# Tuning a helical minibinder against an HPt domain

The target is a histidine-containing phosphotransfer (HPt) domain protein from Rhodobacterales.

Target sequence: MIDWKRIEELRAEVGEKDFTEVASIFLEEVDETVARIRNAPNPNSLQQDLHFLKGSSMNLGFTAFSSLCYEGEIAARRGDVAQIDLLKLFETYTHSREEFLKNVVL

Starting 88-residue minibinder: LSPSERKEKVRELENLFRSLTRILKRIARLIAIARGKAEELGKVVEADDDPEKAAELERQIARLAEIIADWLEDAGNIVERIIEVANQ

Predicted structure:
């Protein structure tokens, strides 16, 4: 699920000329962080990773994914890492990324 | 520390420095974008015929600087983790 209004806000905030590169920078950071969690999960870093994913993905309009990251950050902060549904997080990331790239040329 | 414990520390430090290098390169890309806008702003100001464009560029530079500040905080957190691991 993509908040296209947020994407147009980012475009205006950084300027049309530079939007593609700024969006690429955010997406690269989201992709790298998701890959790290997926391939080498570490409960000790998960709270911070979800915090950064929440912020970076919100700038790309990944509203559904960012909400899951926020919920996971809160759960990790209180020590409930087992309650974090990583499968749903990864599925939501994948769907959001696919929708984004179908509509945004990087 | 045992040899196996030192090997694990080395691996973690290598990964942390790789992450630090990655985020610093992304910060550098954002800085380059902002610097290009500052150069454009200088030309617009020198021409003195489009104050609305100057204000637009100023807002864009400020927004990029806010993003850069957030990512610098992330870089600092990686450095703090490096210090912790090195002192184990």
């Amino acid at each position: 699920m993509i908040d296209w209004k947020r994407i147009e806000e980012l475009r205006a905030e950084v300027g049309e000329k530079d939007f593609t590169e700024v969006a690429s920078i955010f997406l690269e950071e989201v992709d790298e962080t998701v890959a790290r969690i997926r391939n080498a999960p570490n409960p000790n870093s998960l709270q911070q990773d979800l915090h950064f994913l929440k912020g970076s993905s919100m700038n790309l309009g990944f509203t559904a994914f960012s909400s899951l990251c926020y919920e996971g950050e809160i759960a990790a902060r209180r020590g409930d890492v087992a309650q974090i549904d990583l499968l749903k997080l990864f599925e939501t990331y994948t769907h959001s990324r696919e929708e984004f790239l179908k509509n945004v040329v990087l | 520390l045992s040899p196996s414990e030192r090997k694990e520390k080395v691996r973690e430090l290598e990964n942390l420095f790789r992450s630090l290098t990655r985020i610093l390169k992304r910060i550098a890309r954002l800085i380059a974008i902002a610097r290009g806008k500052a150069e454009e702003l200088g030309k617009v100001v020198e021409a003195d015929d489009d104050p609305e464009k100057a204000a637009e560029l100023e807002r864009q530079i400020a927004r990029l600087a806010e993003i850069i500040a957030d990512w610098l905080e992330d870089a600092g957190n990686i450095v703090e983790r490096i210090i912790e691991v090195a002192n184990q």

The target site is mostly helical, with acidic residues (E13, D18, E21, E28, E29, E32) alongside hydrophobic ones (V14, I25, F26, F52). The binder meets it with two helices. All structures and outcomes here are computed predictions, and real binding may differ. Each mutant is built on the running best, initially the starting design, and compared with it.

## I33Y/N77Q

Binder I33 rests against target D18 and E21, while N77 grazes target Q48 and F52. What happens when both grow?

Prediction: Modelled affinity falls sharply, and the start stays the running best. No reliable pose emerges, so contacts cannot explain the loss.

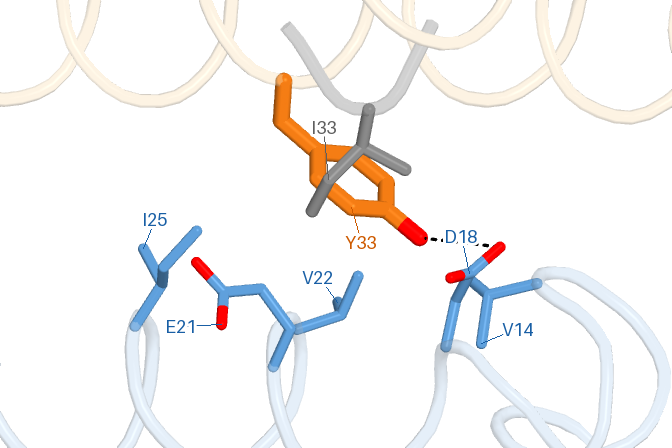
I33Y near target D18 and E21, with the old side chain gray, the new one orange and target residues blue. Throughout, dashed lines are the polar contacts of just the one model drawn; some don't hold up in repeat predictions, and the text doesn't count them.

## R29K/L30A/Q60E

Binder R29 forms salt bridges with target E21 and E28 and joins L30 against target I25. Binder Q60 touches target V14. How does this trio fare?

Prediction: The modelled interaction gets weaker, and the mutant is dropped. K29 loses target E21, A30 hardly reaches target I25, and E60 adds target G15. The shorter helix 1 side chains may be responsible, though neither is tested alone.

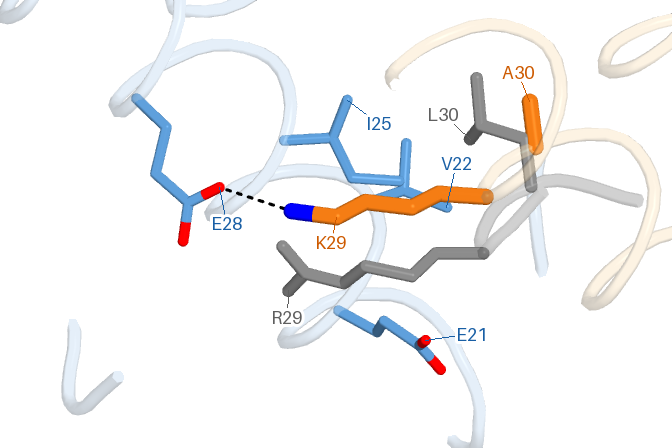
R29K/L30A beside target E21, I25 and E28.

## R26E

Binder R26 lies against target I25, pairs with E28 and E29, and hydrogen-bonds to the E28 backbone. What does reversing its charge do?

Prediction: Computed affinity hardly moves, and R26 stays. E26 faces like charges, but binder R22 picks up the target's E28 backbone and E29, which may compensate.

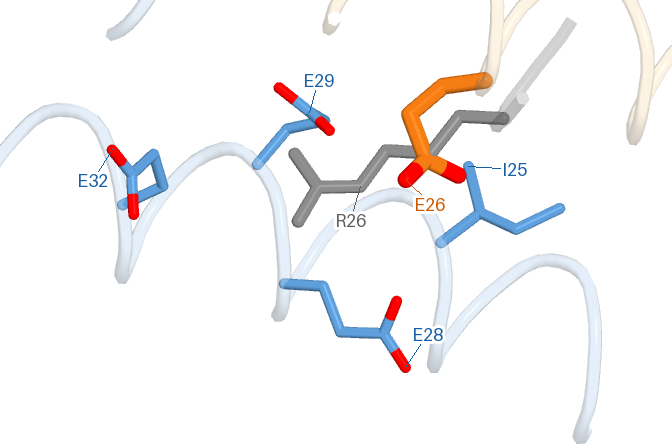
R26E among target I25, E28, E29 and E32.

## R29Y/R63K

Binder R29 bridges target E21 and E28, and R63, on helix 2, leans on target E13. What do tyrosine and lysine bring?

Prediction: The pair is computed to be strongly unfavorable and is set aside. K63 gains a salt bridge to target E13, while Y29 keeps only its contact with target I25. Losing both of R29's salt bridges is a plausible cause.

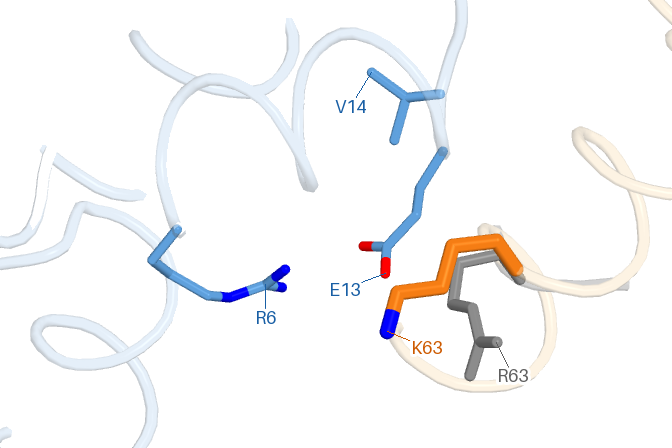
R63K near target R6, E13 and V14.

## R26N/L30K/K37Y

Binder R26 engages target I25, E28 and E29, and L30 also touches I25. Binder K37 pairs with target D18 and hydrogen-bonds to the V14 backbone. How does helix 1 take these mutations?

Prediction: They are expected to diminish binding greatly, and none is kept. Without a dependable pose, the cause remains unclear.

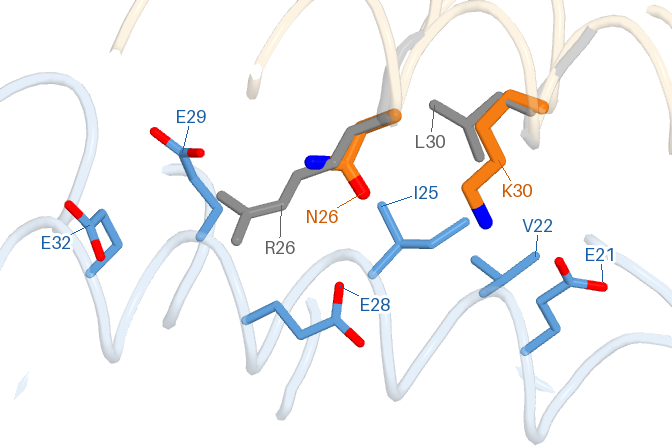
R26N/L30K laid onto the earlier design's pose, near target I25, E28 and E29.

## R63K/I78L/R81Q

On binder helix 2, R63 touches target E13, whereas I78 and R81 have no lasting target partners. What follows from changing all three?

Prediction: Modelled affinity rises, making this the running best. K63 forms a salt bridge with target E13 despite the nearby R6, L78 meets target F52, and Q81 hydrogen-bonds to target Q48. Wider engagement of helix 2 probably helps, but the credit cannot be divided.

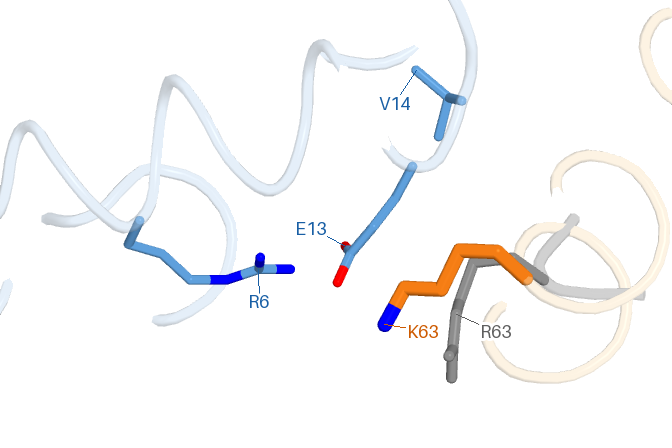
R63K with target R6, E13 and V14.

## R26N

Binder R26 now spans target I25, E28 and E29, with salt bridges to E29 and E32. How does a short, neutral residue compare?

Prediction: The modelled interaction holds level, so R26 remains. N26 hydrogen-bonds to target E28 and E29, and binder S19 to target E32 and R36, perhaps offsetting the lost salt bridges.

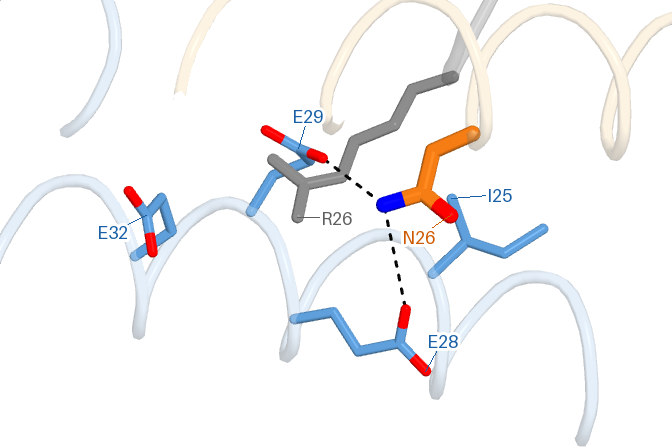
R26N facing target I25, E28, E29 and E32.

## K37R

Binder K37 lies along target D18, pairs with its charge and hydrogen-bonds to the V14 backbone. What does another positive residue do here?

Prediction: Computed affinity falls steeply, and lysine is retained. R37 keeps only the salt bridge, suggesting that its broad guanidinium group fits this spot less well than lysine's compact amine.

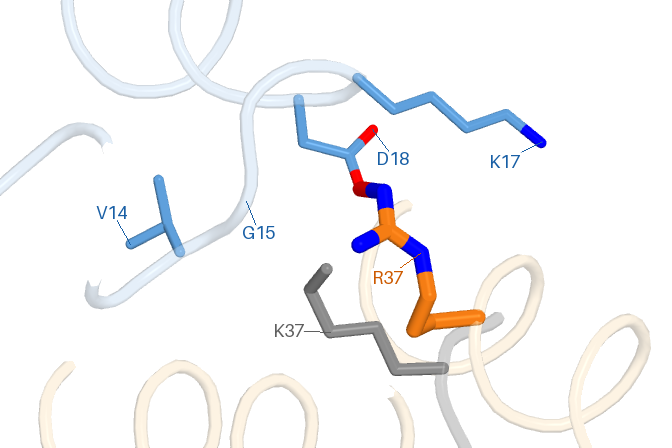
K37R beside target V14 and D18.

## S19Y/K37H

Binder S19 brushes target R36, and K37 holds target V14 and D18. What is the effect of a ring at each position?

Prediction: The modelled interaction gets much weaker, and neither mutation is kept. Y19 settles against target R36. H37 preserves the backbone hydrogen bond but loses target D18, and binder K63 loses its salt bridge. Together with K37R, this suggests that position 37 needs both of its polar interactions.

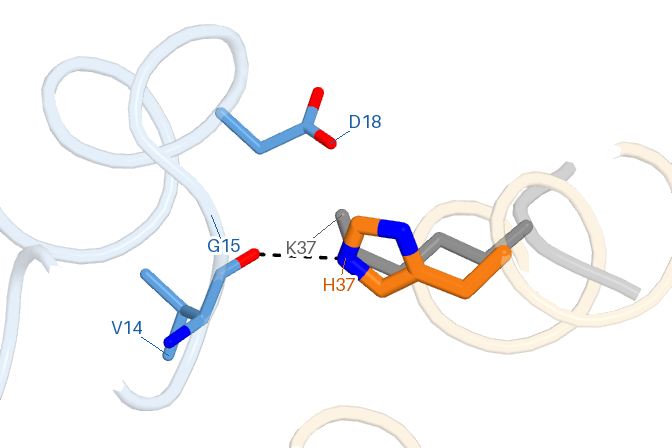
K37H near target V14, G15 and D18.

## I67A

Binder I67, on helix 2, sits against target F26. What happens when it shrinks to alanine?

Prediction: The mutation is computed to be unfavorable, so I67 stays. A67 scarcely reaches the ring, probably leaving hydrophobic surface poorly covered.

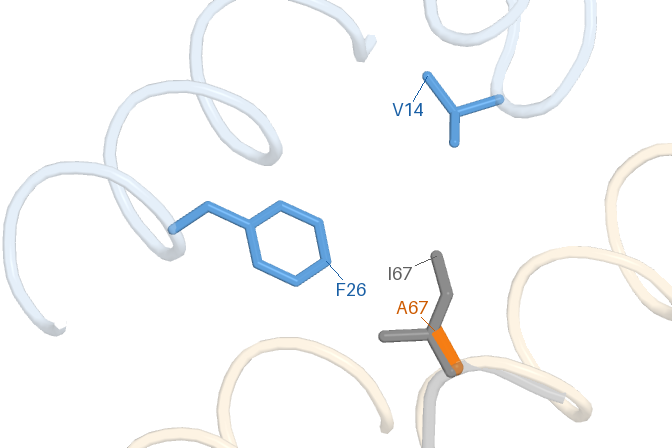
I67A with target V14 and F26.

## Q60V/D74S/N77T

Binder Q60 touches target V14 and G15, D74 contacts target H51 and F52, and N77 skims target Q48. How do these helix 2 mutations play out?

Prediction: Expected affinity falls a long way, leaving the running best unchanged. V60 shifts to target E13, S74 loses the hydrogen bond to target H51, and T77 rests on target Q48. No single cause can be isolated.

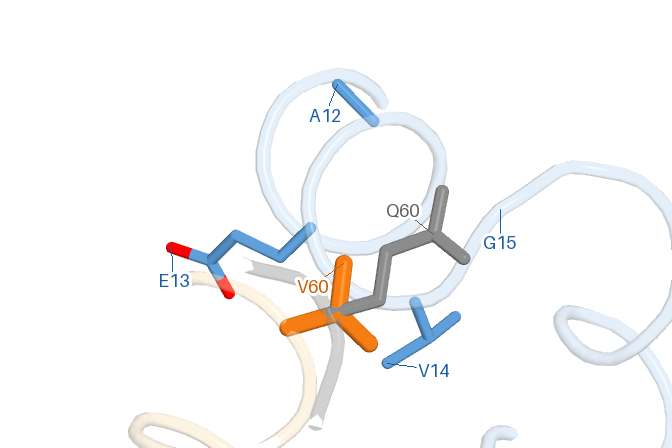
Q60V beside target E13, V14 and G15.

## W71F

Binder W71 covers target I25, F26 and E29. What does a smaller aromatic residue do?

Prediction: It is expected to boost binding, and the mutant becomes the running best. F71 keeps those partners and adds target F52, while binder S19, I23 and R26 gain contacts with target glutamates. The smaller ring may let both helices seat better.

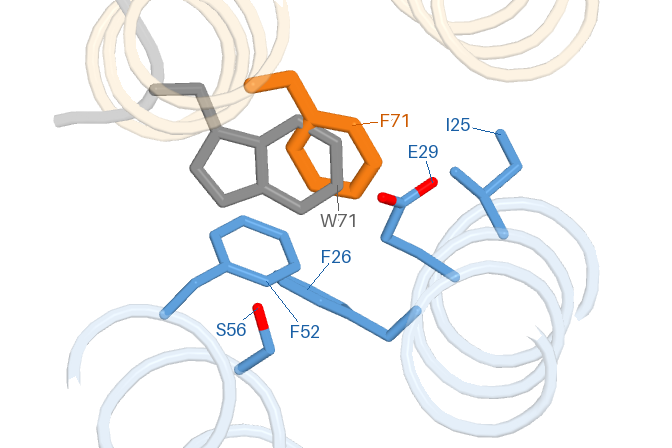
W71F among target I25, F26, E29 and F52.

## R22N/D74G

Binder R22 pairs with target E32. Binder D74 touches target F52 and now sits near the acidic E29 and D49. What comes of removing both binder charges?

Prediction: The modelled interaction gets stronger, and both mutations join the running best. N22 hydrogen-bonds to target E32, and G74 only grazes target F52. Binder E80 and Q81 gain hydrogen bonds to target Q48 and D49, respectively. Relief of charge repulsion may contribute, although serine also removed D74's charge in a mutant that fared poorly.

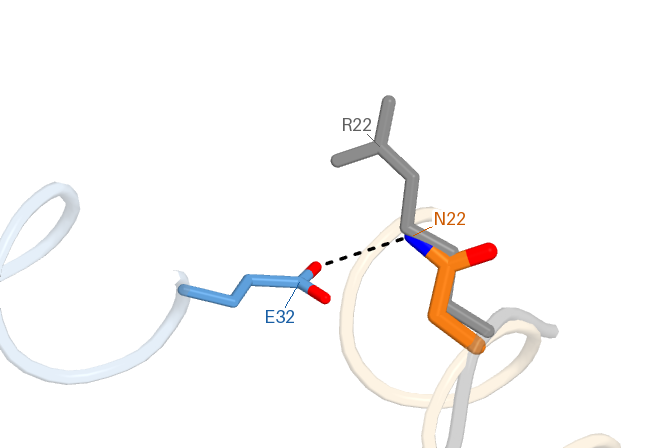
R22N next to target E32.

## L30F/K63G

Binder L30 touches target I25, and K63 pairs with target E13. What if the first grows and the second loses its side chain?

Prediction: Computed affinity falls, and the pair is discarded. F30 adds target V22, but G63 loses its hold on the target, and binder R29, K37 and F71 also shed contacts. Either the missing lysine or crowding by the ring could be responsible.

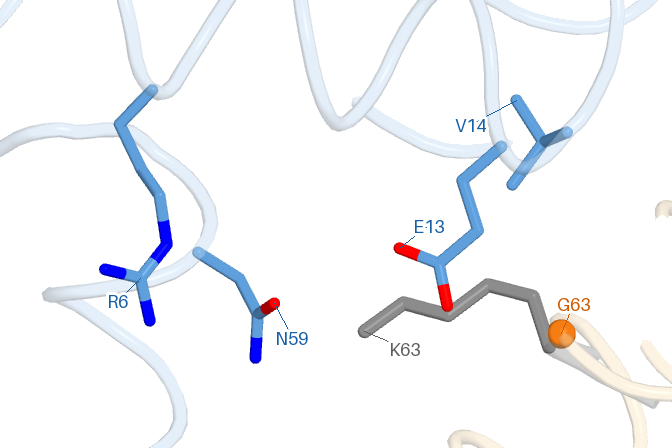
K63G near target R6, E13 and N59.

## E84D

Binder E84, late in helix 2, touches and hydrogen-bonds to target N44. Does its length matter?

Prediction: Modelled affinity is about the same, and E84 stays. D84 has no stable target partner, which suggests that this edge contact contributes little.

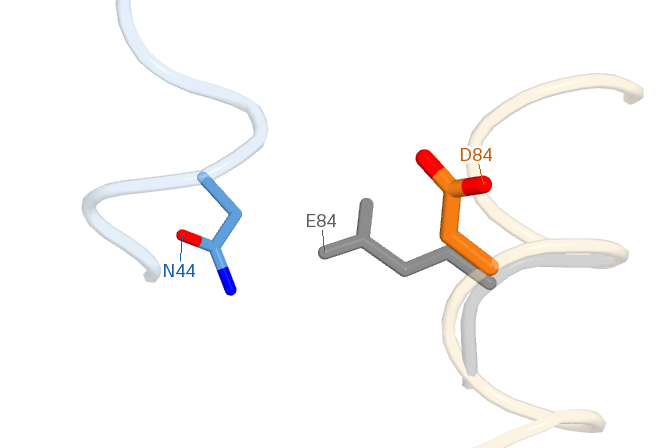
E84D beside target N44.

## I33V/E84D

Binder I33 meets target D18 and E21, and E84 meets target N44. What if each is a carbon smaller?

Prediction: The pair is computed to be roughly neutral and is not adopted. V33 keeps only target D18, and D84 again lets go. Binder L30 gains target V22, possibly making up the difference.

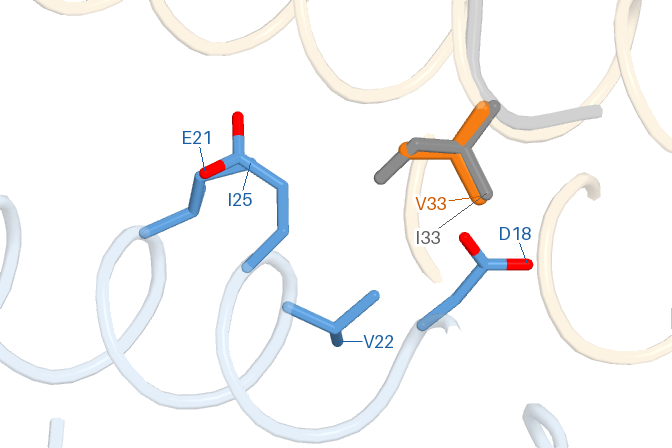
I33V with target D18, E21 and V22.

## What this target wants

The best design in the series carries R22N/R63K/W71F/D74G/I78L/R81Q. Its interface is confidently modelled, and its predicted binding is far better than the start's.

Final sequence: LSPSERKEKVRELENLFRSLTNILKRIARLIAIARGKAEELGKVVEADDDPEKAAELERQIAKLAEIIADFLEGAGNLVEQIIEVANQ

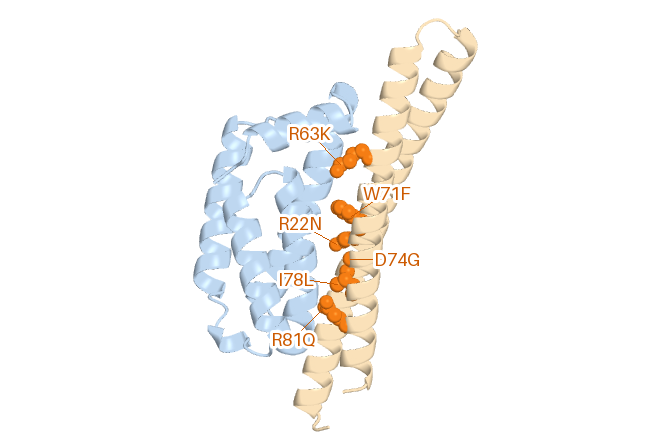
The final complex, with the target pale blue, the binder pale orange and side chains that differ from the start as orange spheres.

On binder helix 1, the predictions favor lysine at 37, reaching both target D18 and the V14 backbone. Combined mutants point, less directly, to arginine at 29 for target E21 and E28, and leucine at 30 for target I25.

On helix 2, they favor hydrophobic residues of the right size over target F26: isoleucine rather than alanine at 67, and phenylalanine rather than tryptophan at 71. Binder K63, L78 and Q81 are supported only as a group, as are N22 and G74. Binder positions 26, 33 and 84 tolerate some variation.

The predictions argue against replacing binder K37, even with arginine, or trimming I67 to alanine. Aromatic residues at binder positions 29, 30 and 33 also deserve caution, though each appears only alongside other mutations.